# Editing a nanobody against the trigger factor FKBP domain

The target is the FKBP-type PPIase domain of trigger factor from Leptospira borgpetersenii serovar Hardjo-bovis.

Target sequence: GDIIDMEYTVCEKGQEPKNASNTSNDYHLGHENNLKGFDENLYGLGVGDRKEFSHTFPEDYLQNEVAGKTFEYSVTIKALYVNILP

Starting nanobody, numbered sequentially along the chain: QVQLVESGGGLVQPGRSLRLSCAASGYSIYNYDLAWYRQAPGKQRELVASIGRALVIIYADSVKGRFTISRDNGKNTVYLQMNSLKPEDTAVYYCNVGSGGYWGQGTQVTVSS

A model of the two together, with the target as the first chain:
């Protein structure tokens, strides 16, 4: 899969979004260990595209602070790299 | 063999900044939840900051607005930027990967005049 750099905000559904955005660099789309159902929101986006979506964590997620909760994202694609394999 | 190596600790005056790094080897961090914990003498280890696989960031109330967690998957490294340091921040800081599965050896941060 492709590798992307993105700028994003995320907050729990029903909470007010924070003002500061965050950055995630070298995110590997489609990696087998990525959270299931998350990457589908990012496919088809190009540099400069912005998308808002929500994602609900499984009830049995190991990180208790997020387990079973729904988060709302706003993501802007800052860079896109094609994974060049030999 | 999974290994985590923390660095960037030291002795600094109140109000100064430090940047902690945790370099991982034996696996790629972009597949895991990442966290920094700290433990002061005589205290229980406490969560400082975490950043998850789905990009959710959590901070302890005592560090919000002063500390920033980030990850660099290309360098297989997680960072903790610590600004406006206070004596209360004195502790050994530990990198944690996999929601408690892997721990580093820790790096000492001392904030004192």

All structures and binding outcomes here are computational predictions, not measurements.

## Design 1: Arg53His

The Arg53His variant is set against the template, the best design so far, and its predicted binding is weaker. In the binder's CDR2 loop, Arg53 hydrogen-bonds to the backbone of target Asn33 and to target Tyr61, which it also leans against. Histidine is probably too short to bridge them, though the variant has no reliable pose. The starting nanobody remains the template.

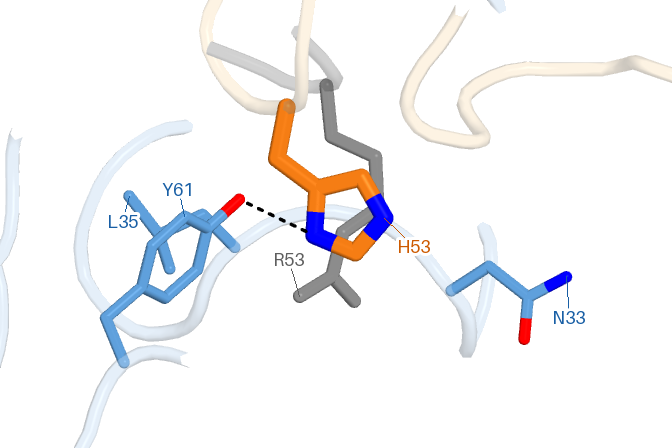
Arg53His near target Asn33, Leu35 and Tyr61, with the old side chain gray, the new one orange and target residues blue. Dashes in these pictures mark polar contacts in a single prediction; the text counts only contacts that most of the models share.

## Design 2: Ala54Gly

Built into the template, Ala54Gly roughly preserves predicted binding. The CDR2 alanine touches target Leu35, Phe38 and Phe57. Glycine gives up that packing but keeps the backbone hydrogen bond to target Tyr73, suggesting that the methyl group contributes little. The template keeps alanine.

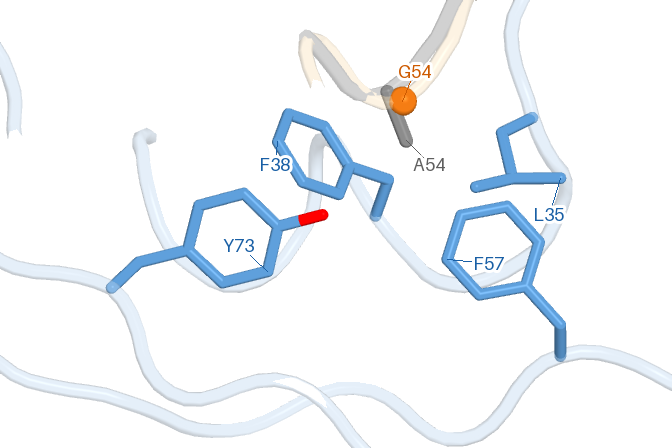
Ala54Gly beside target Leu35, Phe38, Phe57 and Tyr73.

## Design 3: Ile58Lys

For predicted binding, Ile58Lys is very harmful. Ile58, in CDR2, rests against target Glu65 and Val66. Lysine could in principle pair with the glutamate, but no convincing complex emerges. Hydrophobic packing may matter more than charge here, and isoleucine stays.

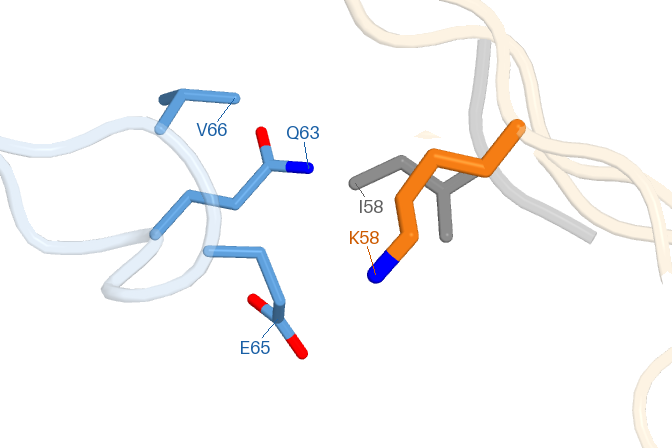
Ile58Lys near target Gln63, Glu65 and Val66.

## Design 4: Ala54Leu and Ile58His

Together, Ala54Leu and Ile58His are predicted to be detrimental to binding. One puts more bulk against target Leu35, Phe38 and Phe57, while the other swaps a polar ring for the isoleucine on target Glu65 and Val66. The resulting geometry is uncertain, and either edit could be responsible. Neither is kept.

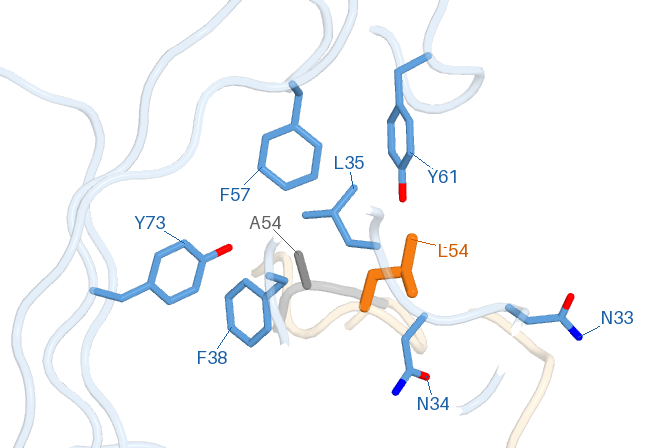
Ala54Leu among target Leu35, Phe38, Phe57 and Tyr73.

## Design 5: Ala54Phe and Leu55Val

With Ala54Phe and Leu55Val in place, modelled binding is weaker than the template's. Leu55, in CDR2, nestles among target Met6, Tyr8, Ser24 and Phe38. Valine has less reach, and phenylalanine may crowd the neighboring pocket, but without a dependable pose these remain guesses. Both edits are dropped.

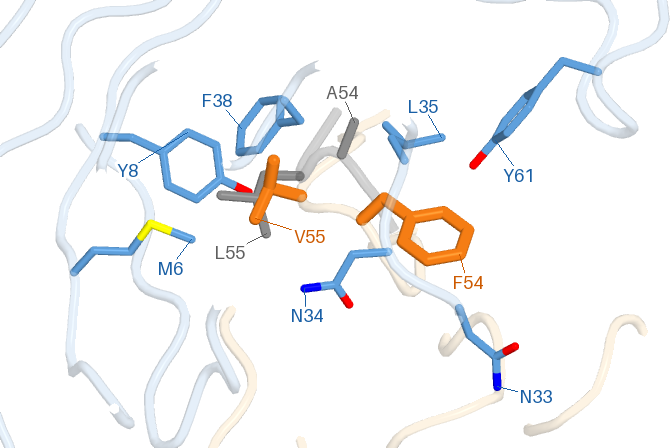
Ala54Phe and Leu55Val near target Met6, Tyr8, Leu35 and Phe38.

## Design 6: Ile51Tyr and Ala54Leu

As a result of Ile51Tyr and Ala54Leu, predicted affinity falls. Ile51, in CDR2, only grazes target Tyr8, and neither new side chain can be placed reliably. A second setback involving Leu54 hints at a poor fit beside target Leu35 and Phe38, although both designs carry another edit. The template stands.

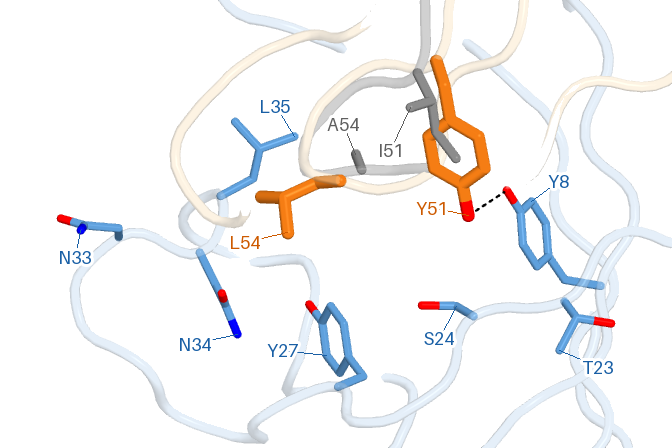
Ile51Tyr and Ala54Leu near target Tyr8, Tyr27 and Leu35.

## Design 7: Tyr30Asn

Compared with the template, the Tyr30Asn variant is about equal in predicted binding. The CDR1 tyrosine lies against target His28 and His31, whereas asparagine merely brushes target Asp26 and His28. The ring's packing seems dispensable in this setting, but with nothing gained, Tyr30 stays.

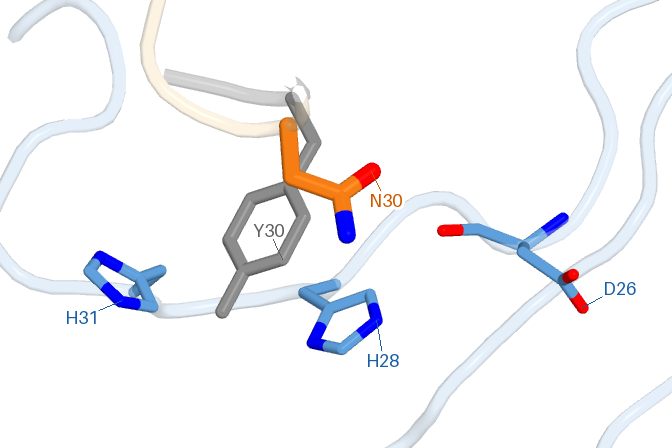
Tyr30Asn beside target Asp26, His28 and His31.

## Design 8: Asn31Ser

Introduced into the template, Asn31Ser tightens predicted binding. This CDR1 position still hydrogen-bonds to target His31 and touches both it and target Asn33. Serine adds a hydrogen bond to target Asn34, and its backbone bonds to Asn33. The shorter side chain probably fits this polar loop more closely. Although binder Leu55 loses touch with target Ser24, this becomes the template.

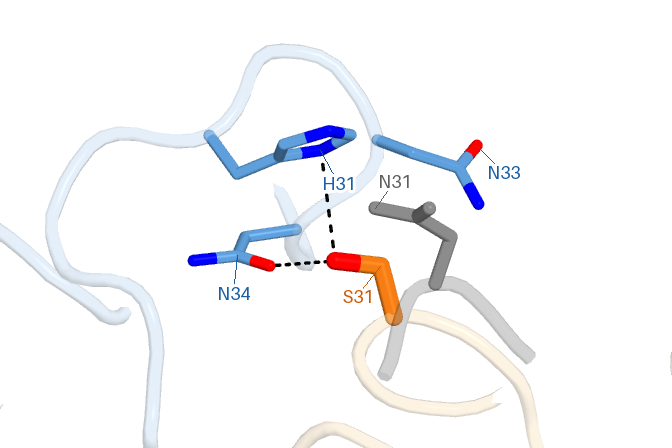
Asn31Ser beside target His31, Asn33 and Asn34.

## Design 9: Leu55Gly

For computed binding, Leu55Gly makes little difference. Glycine gives up packing against target Met6, Tyr8, Tyr27 and Phe38 but retains the backbone hydrogen bond to Tyr8. Binder Ala54 leaves target Phe57, and binder Asn73 loses its bond to target Asp26. New hydrogen bonds from the binder's framework residues Asp72 and Asn73 to target Asn25 may compensate. Leucine is retained.

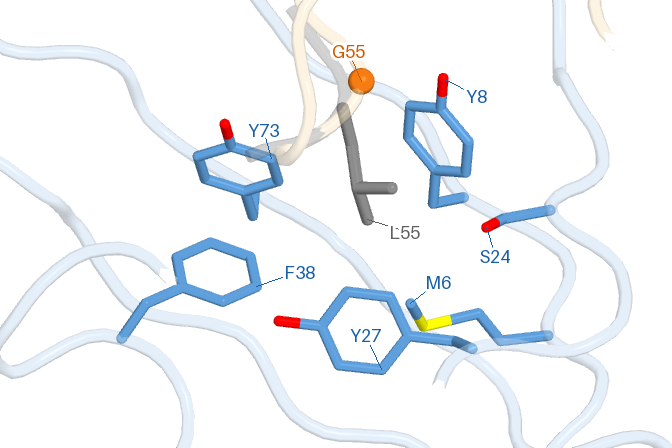
Leu55Gly among target Met6, Tyr8, Tyr27 and Phe38.

## Design 10: Tyr30Leu and Leu55His

The pairing of Tyr30Leu and Leu55His is expected to be highly detrimental to binding. Leucine cannot reproduce the hydrogen bond that Tyr30 now makes to target His31, and histidine brings polarity to the oily patch around target Met6 and Phe38. A mismatched side chain may cost more than an absent one, but no trustworthy structure shows this. Both edits are discarded.

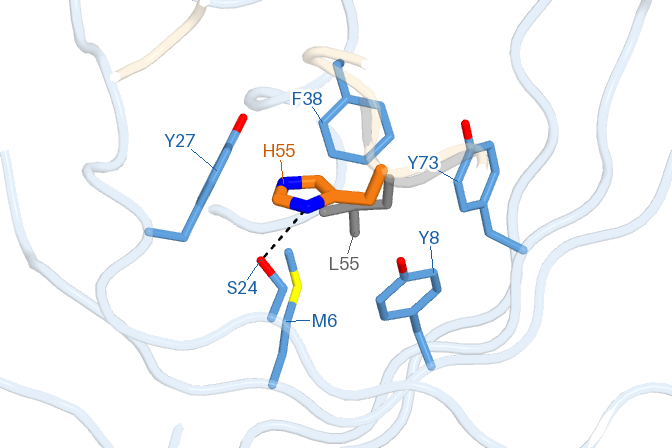
Leu55His near target Met6, Tyr8, Tyr27 and Phe38.

## Design 11: Ala54Lys and Ser99Tyr

With Ala54Lys and Ser99Tyr, predicted binding is far weaker than the template's. Ser99, in CDR3, touches target Leu62, while Ala54 faces the hydrophobic target residues Leu35, Phe38 and Phe57. Burying lysine's charge there is a plausible cost, though the variant's placement is unresolved and the edits are not separated. The template is unchanged.

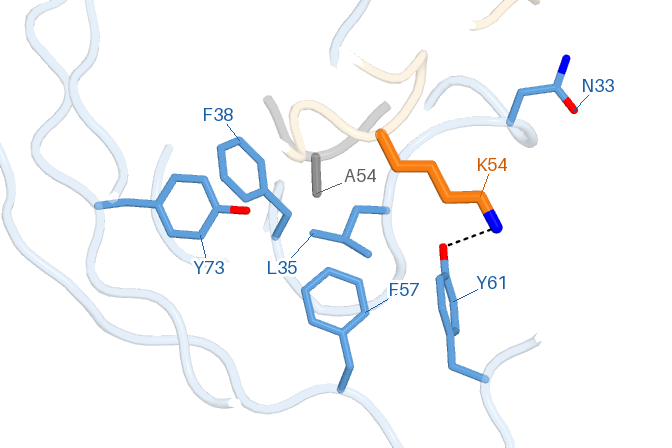
Ala54Lys among target Leu35, Phe38, Phe57 and Tyr73.

## Design 12: Gly52Tyr and Ala54Asn

Through Gly52Tyr and Ala54Asn, predicted affinity is gained. In CDR2, Gly52 makes no lasting contact, but tyrosine spreads across target Phe57, Tyr61, Gln63, Glu65 and Val66 and hydrogen-bonds to Glu65. Asn54 keeps alanine's contacts, reaches target His55, and adds side-chain hydrogen bonds to target His55 and Tyr73.

Asparagine is close to leucine in size, so these polar partners may explain why the pocket accepts it. Elsewhere, binder Leu55 regains target Ser24, and binder Ser50 loses its bond to target Gln63. Both edits enter the template, and neither can be credited alone.

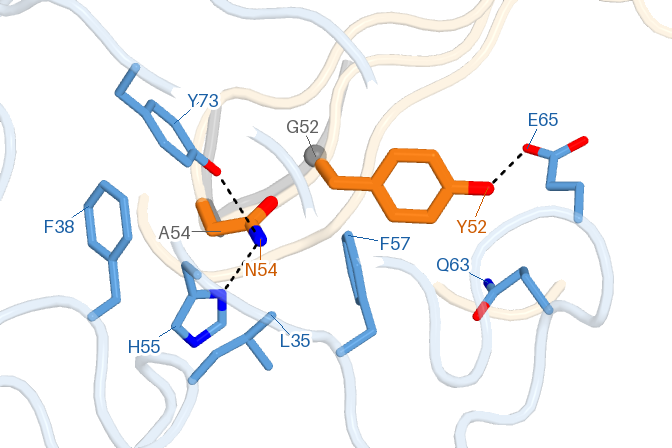
Gly52Tyr and Ala54Asn with target His55, Phe57, Glu65 and Tyr73.

## Design 13: Tyr52Val and Asn54Gln

Set against the template, the variant with Tyr52Val and Asn54Gln is far inferior in predicted binding. Valine still touches target Phe57, Tyr61 and Val66 but misses Gln63 and Glu65. Glutamine, just one methylene longer than asparagine, loses the pocket's hydrogen bonds and lies against target Tyr27 instead. New CDR1 hydrogen bonds apparently cannot compensate, and the edits are dropped.

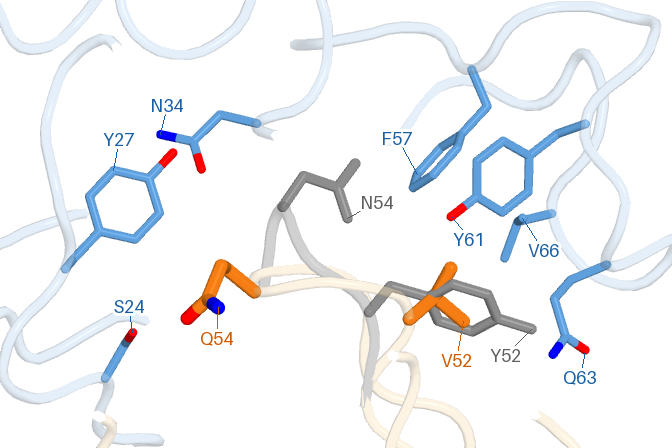
Tyr52Val and Asn54Gln near target Tyr27, Phe57, Tyr61 and Val66.

## Design 14: Asn54Ser and Ser99Lys

Added to the template, Asn54Ser and Ser99Lys loosen modelled binding. Serine keeps the backbone bond to target Tyr73 but loses asparagine's side-chain hydrogen bonds and its packing against target His55 and Phe57. Binder position 99 hardly meets the target before or after, so position 54 is the likelier cause. Neither edit is carried forward.

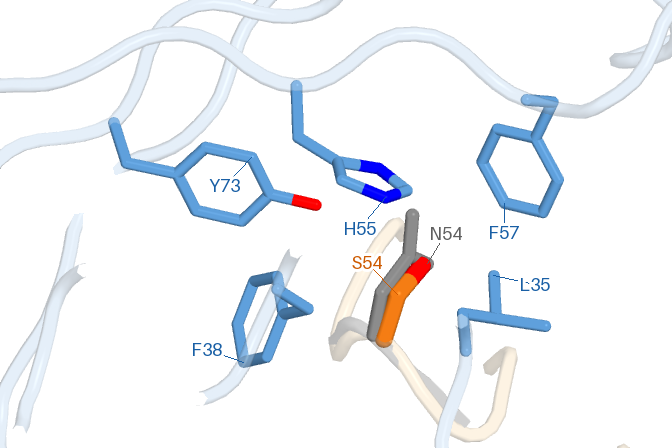
Asn54Ser among target Leu35, Phe38, His55, Phe57 and Tyr73.

## Design 15: Asp33Tyr and Val56Thr

For predicted binding, combining Asp33Tyr and Val56Thr is very harmful. Asp33, in CDR1, hydrogen-bonds to target Tyr61, and Val56, in CDR2, sits against target Phe57 and Phe71. Tyrosine may be too bulky to preserve that bond, while threonine brings a hydroxyl to a nonpolar contact. No clear pose distinguishes these explanations, and the template stands.

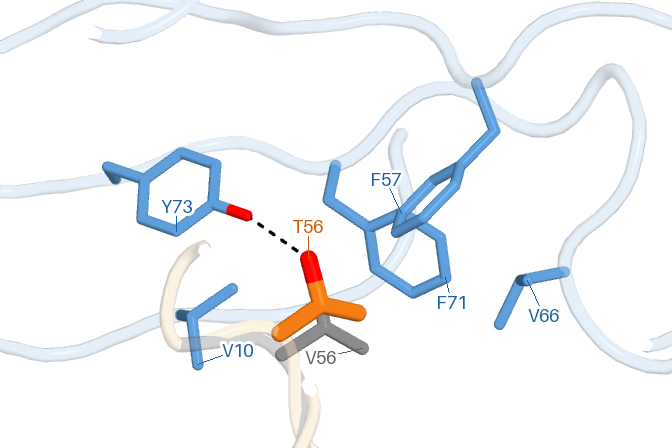
Val56Thr near target Phe57, Val66 and Phe71.

## Design 16: Ile51Leu and Ser99Tyr

Ile51Leu and Ser99Tyr are together predicted to benefit binding. Leu51, like isoleucine, only skims target Tyr8. Tyr99, however, settles against target Leu62 and Gln63, which serine scarcely reaches. In CDR1, Tyr30 gains hydrogen bonds to target Asn34 and the backbone of target His28, and Ser31 gains one to target Asn33.

The contacts point toward Tyr99, though Leu51 could act indirectly. The result also suggests that Lys54 is the main problem in design 11. Both Leu51 and Tyr99 join the template.

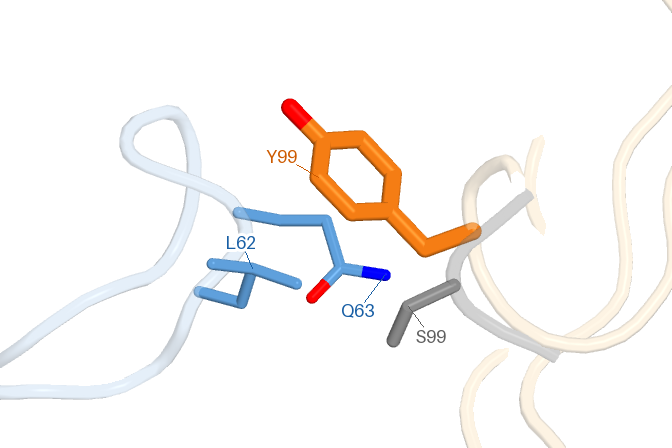
Ser99Tyr beside target Leu62 and Gln63.

## Design 17: Tyr52Lys

With Tyr52Lys in place, predicted binding is weaker than the template's. Lysine forms a salt bridge with target Glu65 and a hydrogen bond to target Gln63, but loses contact with target Tyr61. The newly gained CDR1 hydrogen bonds also vanish. The aromatic ring appears to be worth more here than a charge pair, and Tyr52 stays.

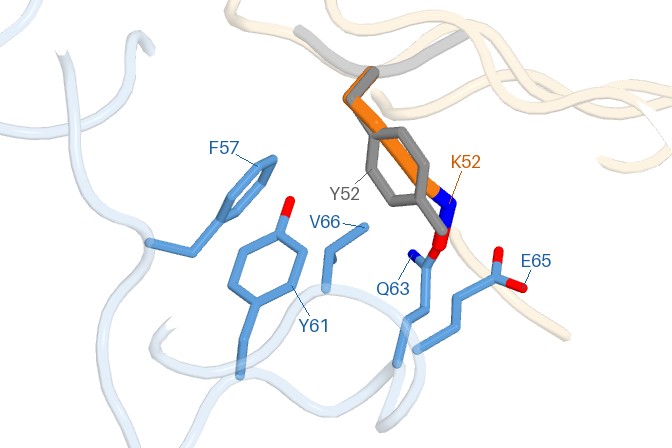
Tyr52Lys among target Phe57, Tyr61, Gln63, Glu65 and Val66.

## What this target wants from a binder

Design 16 is the best overall, carrying Asn31Ser, Ile51Leu, Gly52Tyr, Ala54Asn and Ser99Tyr. Its predicted binding is far better than the starting nanobody's, with moderate confidence in the modelled interface.

Final sequence: QVQLVESGGGLVQPGRSLRLSCAASGYSIYSYDLAWYRQAPGKQRELVASLYRNLVIIYADSVKGRFTISRDNGKNTVYLQMNSLKPEDTAVYYCNVGYGGYWGQGTQVTVSS

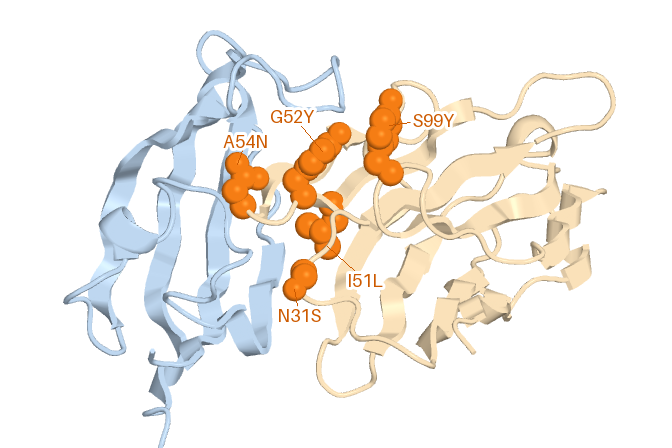
The final complex, with the target pale blue, the binder pale orange and side chains that differ from the start as orange spheres.

The predictions favor an interface centered on the binder's CDR2. They prefer an aromatic Tyr52 across target Phe57 and Tyr61, and a compact, polar Asn54 that reaches target His55 and Tyr73. Around these, they favor keeping the long, hydrogen-bonding Arg53 and the hydrophobic Val56 and Ile58. On the flanks, they favor a small, polar Ser31 against the target's Asn33 loop, binder Asp33 bonded to target Tyr61, and Tyr99 against target Leu62 and Gln63. Binder positions 30 and 55 each tolerate a smaller residue.

The predictions disfavor lysine at binder positions 52 and 58, despite the nearby glutamate, and histidine at 53. Less certainly, they also argue against leucine, phenylalanine, lysine, glutamine or serine in place of Asn54, and histidine at 55. These last cautions, like the preferences at positions 33, 54, 56 and 99, rest on paired edits.